The binder covered a surface of the NusG family transcription termination/antitermination protein from Enterobacter agglomerans where strands bearing aromatic side chains met a partly hydrophobic helix, with polar loops at the rim. All structures and outcomes here came from computational prediction, not measurement, and real binding may differ.

Target sequence: MERWYITHCQSKNLMRILKQATMLSSECYLPVETRITRRKDCGGTRFSQKPLFPGYLFIRFDLEVIHPGKFTDINGIYYFLTTGEKLCVINDDIVNALKCVHNLRFEPSGNCVQCTNFSAALISSIQRIYTISGPLERQVELLKLLQSDDFLVRH

Starting binder, a 94-residue miniprotein: SREEAMEKIEELLDELEDVLEEIEENGSEDLVREAEAVADEILVLIKEQNFTKNQRLGIKLRLQMIKNRFPFKKHSRKVTSRIERRIEKAIDAL

Computed backbone of the complex, before any changes:
């Protein structure tokens, strides 16, 4: 059964790392924030994307099909986060809500699937994460979210 | 200021990770001394600044990630254990 896992990875060469990990997995997800800047001298609008959680990469794969070592053999993927001795399994709702909130905040159309498909607490926590300016503080909130059972969907 | 110190800590943590990656590839005494100096500077900032609880936890988390990434025991030299000890001292100060 495919599940989401999370790795600690280097903050550099993310496009190569993402490309190599995607070749082995069903999906890789690197959460980003989109920053909008204006150049005074040319009047153009610039968009930049920075990692929301530098040093973290989400990977979706089946642990029965692919050994985690295949990913950590990629230069720049360090290790998978664990809960005790087992890999930390990320609830699908967390990954999907991260994507949904990103689209609500940064897409010009603003018309994605409504975030009402997730618990209000989960959406609120993720919206708060996007407002935090410091990446280390965002990482703290992410790990608090991953350790909380309060956002697990019952039934 | 606290925010300026936090930005400096972020830069030093990135630098520490970069230097440790270089040591892993092409270890040298100069690189080890550089890593020690960076770790010592992080510790000084931790002790001098009144960081918030979340800021301290964020710094601690990143240091734990760095410690977990670099298997100092595999290299098992006095030099690499000195770096690990400095990281642990910084973690303990948080």

The target's strands presented H8, Y56, Y78 and Y79, its helix presented P135, L136, V140 and L143 beside the acidic E137 and E141, and a loop carried K12. The binder met this surface with its first and third helices.

## Trial 1: E10N

In the binder's first helix, E10 rested against target P135 and L136. Changing it to asparagine reduced predicted binding, and the starting design remained the current lead. The variant could not be placed reliably on the target, so no contacts were available to explain the loss.

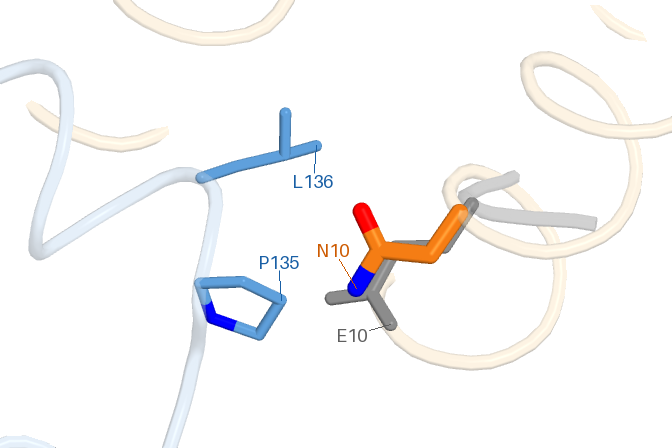
E10N beside target P135 and L136, with the old side chain in gray, the new one in orange and target residues in blue. In every panel, a dashed line is a polar contact in that particular model; the text goes by what most predictions agree on, which may be fewer bonds.

## Trial 2: D18G

Binder D18, also in the first helix, formed a salt bridge with target K12. D18G was predicted to weaken binding and was dropped. No dependable complex emerged. Losing the charge pair may have mattered, as may glycine's tendency to destabilize helices.

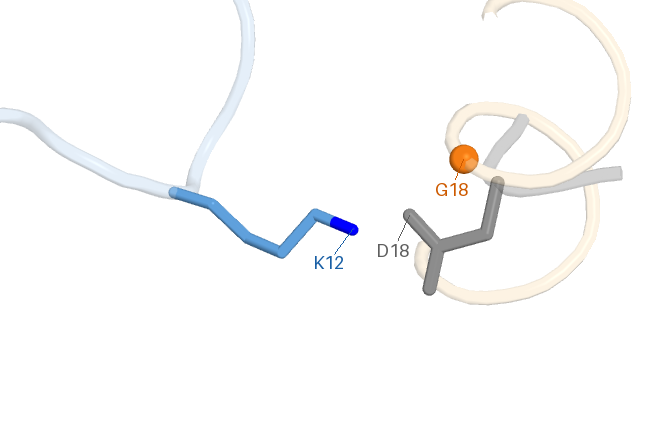
D18G shown with target K12.

## Trial 3: L61I

In the binder's third helix, L61 lay against target L143. With isoleucine there, predicted binding was greatly improved, and this variant became the current lead. I61 touched target Q139 as well as L143. Elsewhere, binder L13 reached target L136, and the backbone of binder G58 hydrogen-bonded to Q139. Isoleucine is the same size as leucine but branches nearer the backbone, which may have seated both helices more snugly.

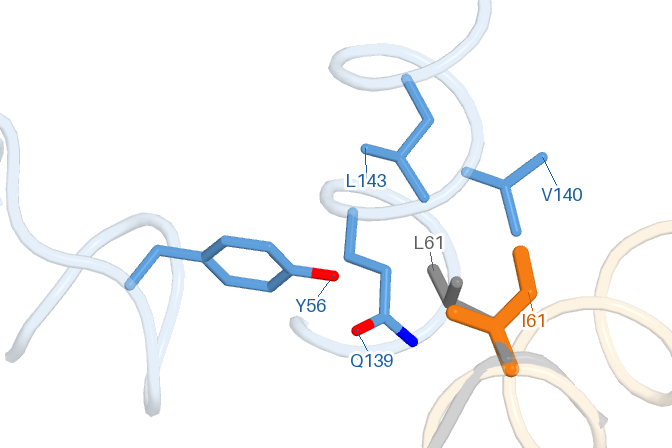
L61I among target Y56, Q139, V140 and L143.

## Trial 4: D18S and E21S

Serine replaced both binder D18, the partner of target K12, and binder E21, which hydrogen-bonded to target Y78. Predicted binding fell sharply, and the pair was discarded. The binder's position became uncertain. Short, neutral serines probably could not sustain those polar links, though neither mutation could be blamed individually.

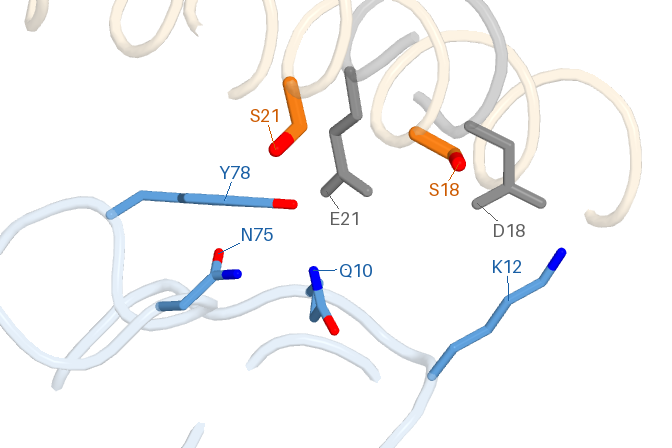
D18S and E21S near target Q10, K12, N75 and Y78.

## Trial 5: I61A

I61A trimmed the binder side chain that contacted target Q139 and L143. It was predicted to weaken binding severely, so I61 stayed. There was no trustworthy bound arrangement to inspect, but alanine's lone methyl group likely left a gap that leucine and, better still, isoleucine had filled.

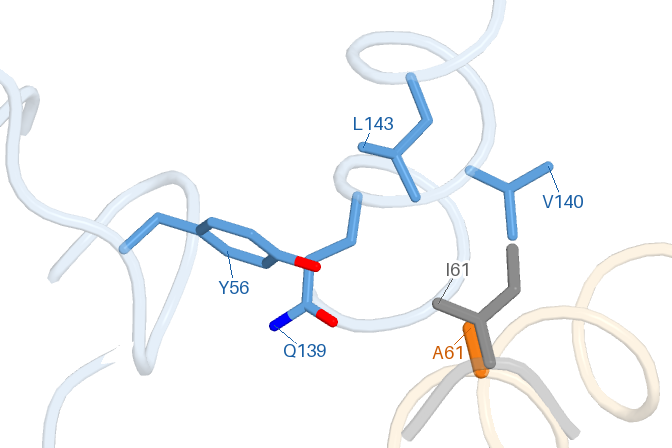
I61A with target Y56, Q139, V140 and L143.

## Trial 6: E10A

Binder E10, lying against target P135 and L136, was changed to alanine. Predicted binding was essentially unchanged, and the current lead kept E10. A10 only grazed L136, while binder E21 and Q55 gained hydrogen bonds to target Q10 and E137, respectively, perhaps in compensation. Since glutamate was dispensable here, the earlier loss with asparagine may have reflected that residue's poorer fit in a helix.

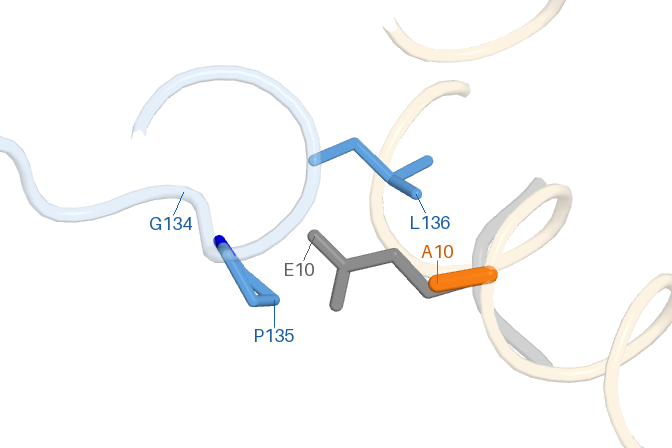
E10A next to target G134, P135 and L136.

## Trial 7: R62L

R62 in the binder's third helix leaned on target L136. Substituting leucine greatly reduced predicted binding, and the mutation was not kept. The variant had no well-defined position on the target. Hydrophobicity alone appeared insufficient, suggesting a need for arginine's reach or its charged tip.

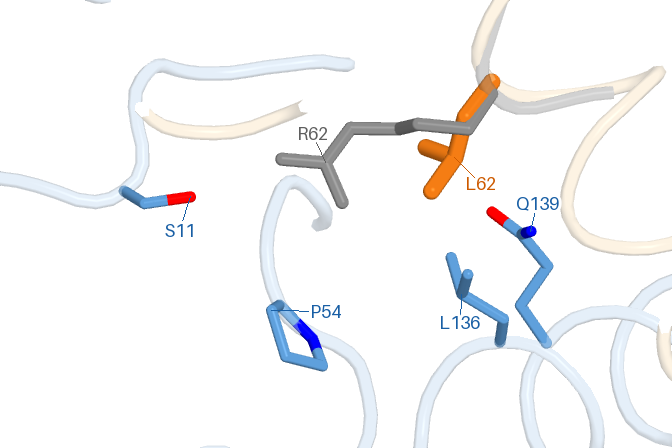
R62L overlaid on the earlier design's pose, with target S11, P54, L136 and Q139.

## Trial 8: R69I

Farther along the same helix, binder R69 contacted target Y78. R69I was predicted to strengthen binding and joined L61I in the current lead. I69 preserved the Y78 contact and added one with target H8. A compact nonpolar side chain plausibly fitted these two rings better than a flexible, charged one.

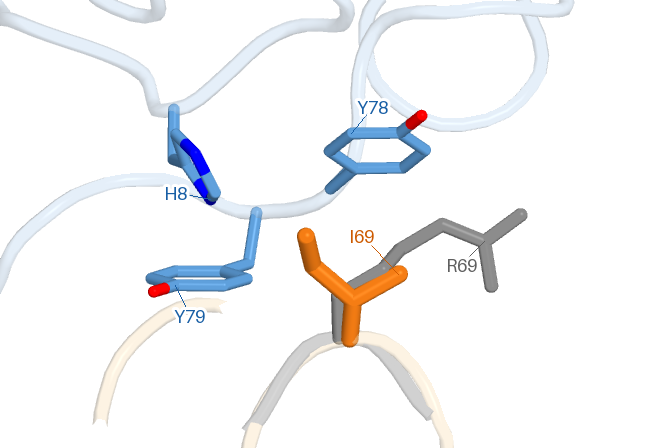
R69I beside target H8, Y78 and Y79.

## Trial 9: L57A and G58I

L57A shortened the binder side chain resting on target V140, while G58I enlarged the residue whose backbone bonded to target Q139. Together they strongly reduced predicted binding, and neither was retained. The complex could not be modelled with confidence. Lost hydrophobic contact, crowding where glycine had allowed a close approach, or both could have been responsible.

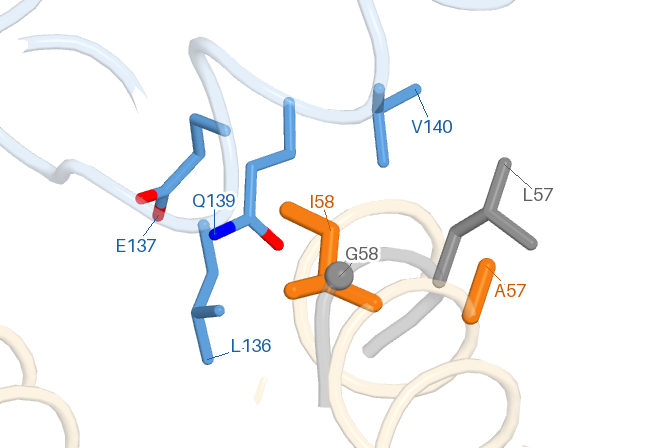
L57A and G58I with target L136, E137, Q139 and V140.

## Trial 10: R62L

Binder R62, in contact with target L136, was again changed to leucine, now with I69 present. Predicted binding was much reduced, and arginine stayed. Once more the binder lacked a reliable placement, suggesting that the added contact at position 69 could not replace what R62 supplied.

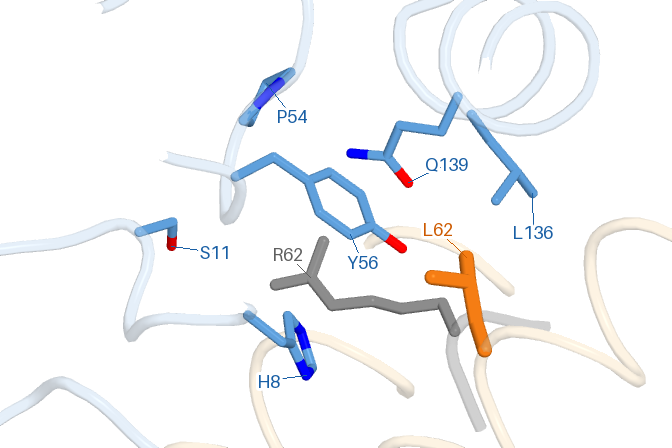
R62L among target H8, S11, P54, Y56, L136 and Q139.

## Trial 11: G58H and M65F

Histidine replaced binder G58, whose backbone bonded to target Q139, and phenylalanine replaced binder M65, which nestled against target H8 and Y56. The combination was predicted to weaken binding greatly and was set aside. Its bound geometry was unresolved. Either ring might have crowded the interface, but their effects were not separated.

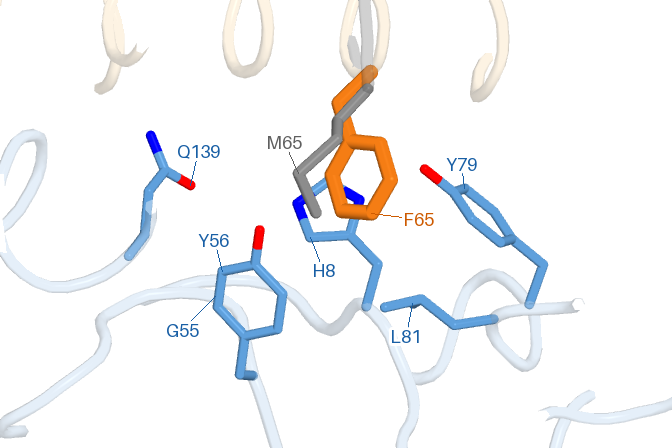
M65F overlaid on the earlier design's pose, with target H8, G55, Y56, Y79, L81 and Q139.

## Trial 12: E10A and M65Y

This trial paired E10A, at the binder's contact with target P135 and L136, with M65Y, at its contact with H8 and Y56. Predicted binding was reduced, and the current lead stood. A10 retained only L136. Y65 touched target H8 and Y78 and hydrogen-bonded to the backbone of C9, but left Y56. Binder N54 and Q55 gained hydrogen bonds to target K144 and E137, respectively. Tyrosine's fit seemed the likelier problem, although E10A had been tested alone only in an earlier lead.

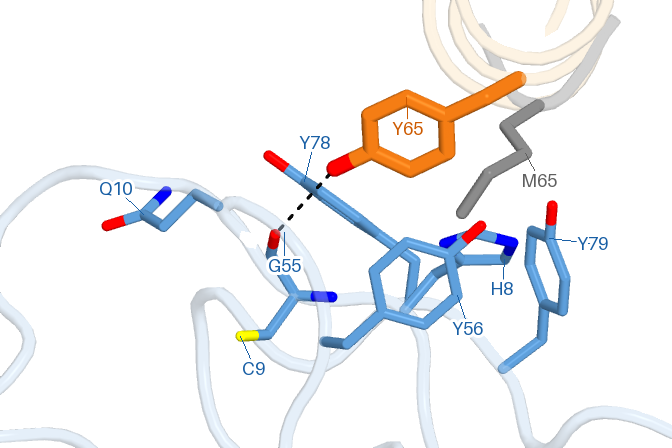
M65Y with target H8, C9, Q10, G55, Y56, Y78 and Y79.

## Trial 13: D14I and N54Y

Binder D14 only brushed target S11, and binder N54 skimmed target E137, V140, E141 and K144. D14I and N54Y together improved predicted binding, and both entered the current lead. I14 still made little contact. Y54 lay across E137, V140 and E141, hydrogen-bonding to E141 and the E137 backbone. Binder E17 and the M65 backbone also gained hydrogen bonds to target H8. Tyrosine's broad ring and hydroxyl plausibly suited this mixed patch, but neither mutation was tested alone.

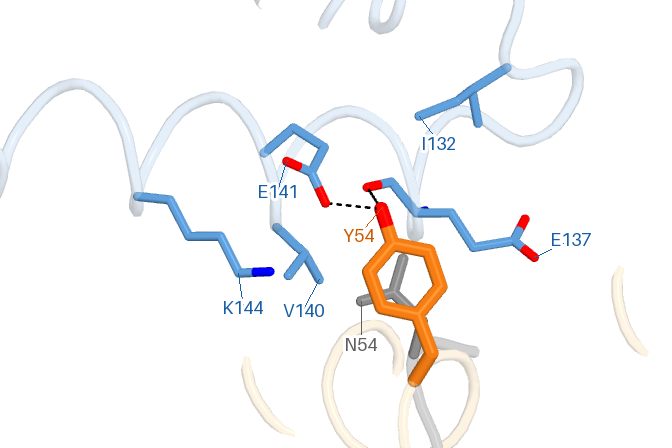
N54Y near target I132, E137, V140, E141 and K144.

## Trial 14: E17N

In the current lead, binder E17 hydrogen-bonded to target H8. E17N was predicted to weaken binding and was not adopted. N17 bonded to target Y78 instead, and the binder's M65 backbone also lost its bond to H8. Binder E21 gained a salt bridge with target K12, while D18 no longer nestled against that lysine. The shorter, neutral side chain seemed to rearrange the polar network at the expense of H8.

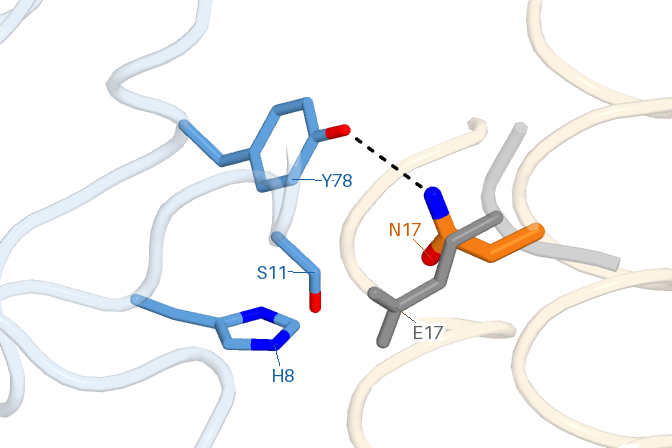
E17N beside target H8, S11 and Y78.

## Trial 15: E21Q and M65H

Binder E21 hydrogen-bonded to target Y78, while binder M65 touched H8 and Y56 and made backbone hydrogen bonds with H8 and Y79. With E21Q and M65H, predicted binding declined, so both were dropped. Q21 bonded to target N75 instead. H65 contacted H8 and Y79 and hydrogen-bonded to Y79, but missed Y56. Binder E17 lost its bond to H8, and binder F72 lost contact with Y79. As with tyrosine, leaving Y56 may have been costly, though E21Q could also have contributed.

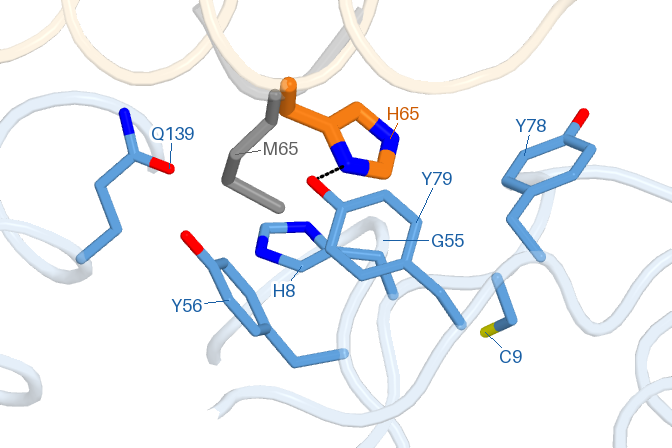
M65H among target H8, C9, G55, Y56, Y78, Y79 and Q139.

## Trial 16: Q55N

Binder Q55 sat against target E137. Shortening it to asparagine reduced predicted binding, and glutamine was kept. N55 formed a hydrogen bond to E137, which perhaps did not repay the loss of packing or asparagine's lower preference for helices.

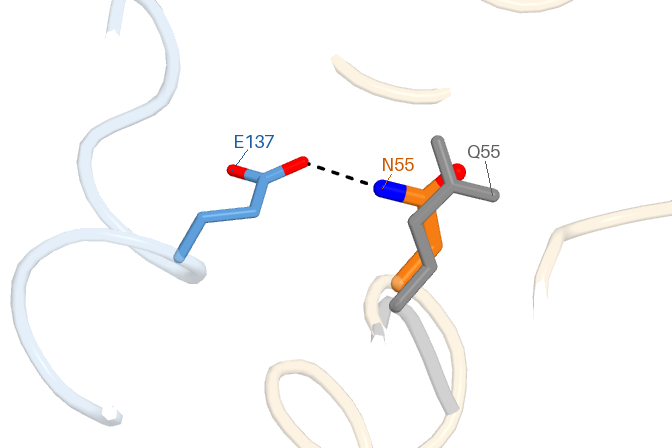
Q55N next to target E137.

## Trial 17: E10A and E17N

Binder E10 touched target P135 and L136 and lay near the like-charged E137, while binder E17 bonded to target H8. Combining E10A and E17N was predicted to weaken binding drastically, leaving the current lead in place. No credible complex was obtained, despite the removal of a possible repulsion. The loss exceeded that of E17N alone, suggesting that E10 mattered more once another contact on the first helix was disturbed.

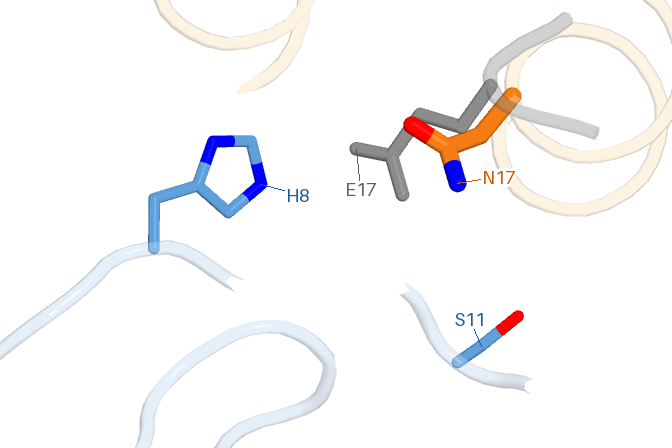
E17N with target H8 and S11.

## The best design

The best design carried D14I, N54Y, L61I and R69I. Its predicted binding was greatly improved over the start, and its interface was modelled with confidence.

Final sequence: SREEAMEKIEELLIELEDVLEEIEENGSEDLVREAEAVADEILVLIKEQNFTKYQRLGIKIRLQMIKNIFPFKKHSRKVTSRIERRIEKAIDAL

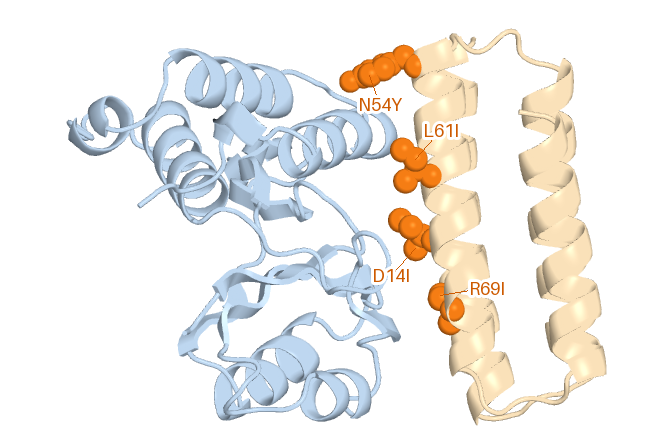
The whole final complex, with the target in pale blue, the binder in pale orange and side chains that differ from the start as orange spheres.

## What the predictions favored

The binder's third helix carried most of the interface. The clearest preferences were for isoleucine at 61, against target Q139 and L143, and at 69, against H8 and Y78. Tyrosine at 54, favored together with I14, covered target E137, V140 and E141. The predictions also favored keeping Q55 and the long, polar R62, which in the final design touched target L136 and hydrogen-bonded to the P54 backbone. Hydrophobic L57, tiny G58 and flexible M65 were supported only by paired mutations.

On the first helix, binder M6, E10 and L13 covered target L136, while acidic side chains at 17, 18 and 21 reached H8, K12 and Y78, respectively. Alanine at 10 was tolerated alone but brought no gain.

The predictions argued against shortening or removing the acids at 17, 18 and 21, and against asparagine at 10 or 55, alanine at 61 and leucine at 62. Every variant with bulk at 58 or a ring at 65 also had weaker predicted binding, even when it formed new hydrogen bonds.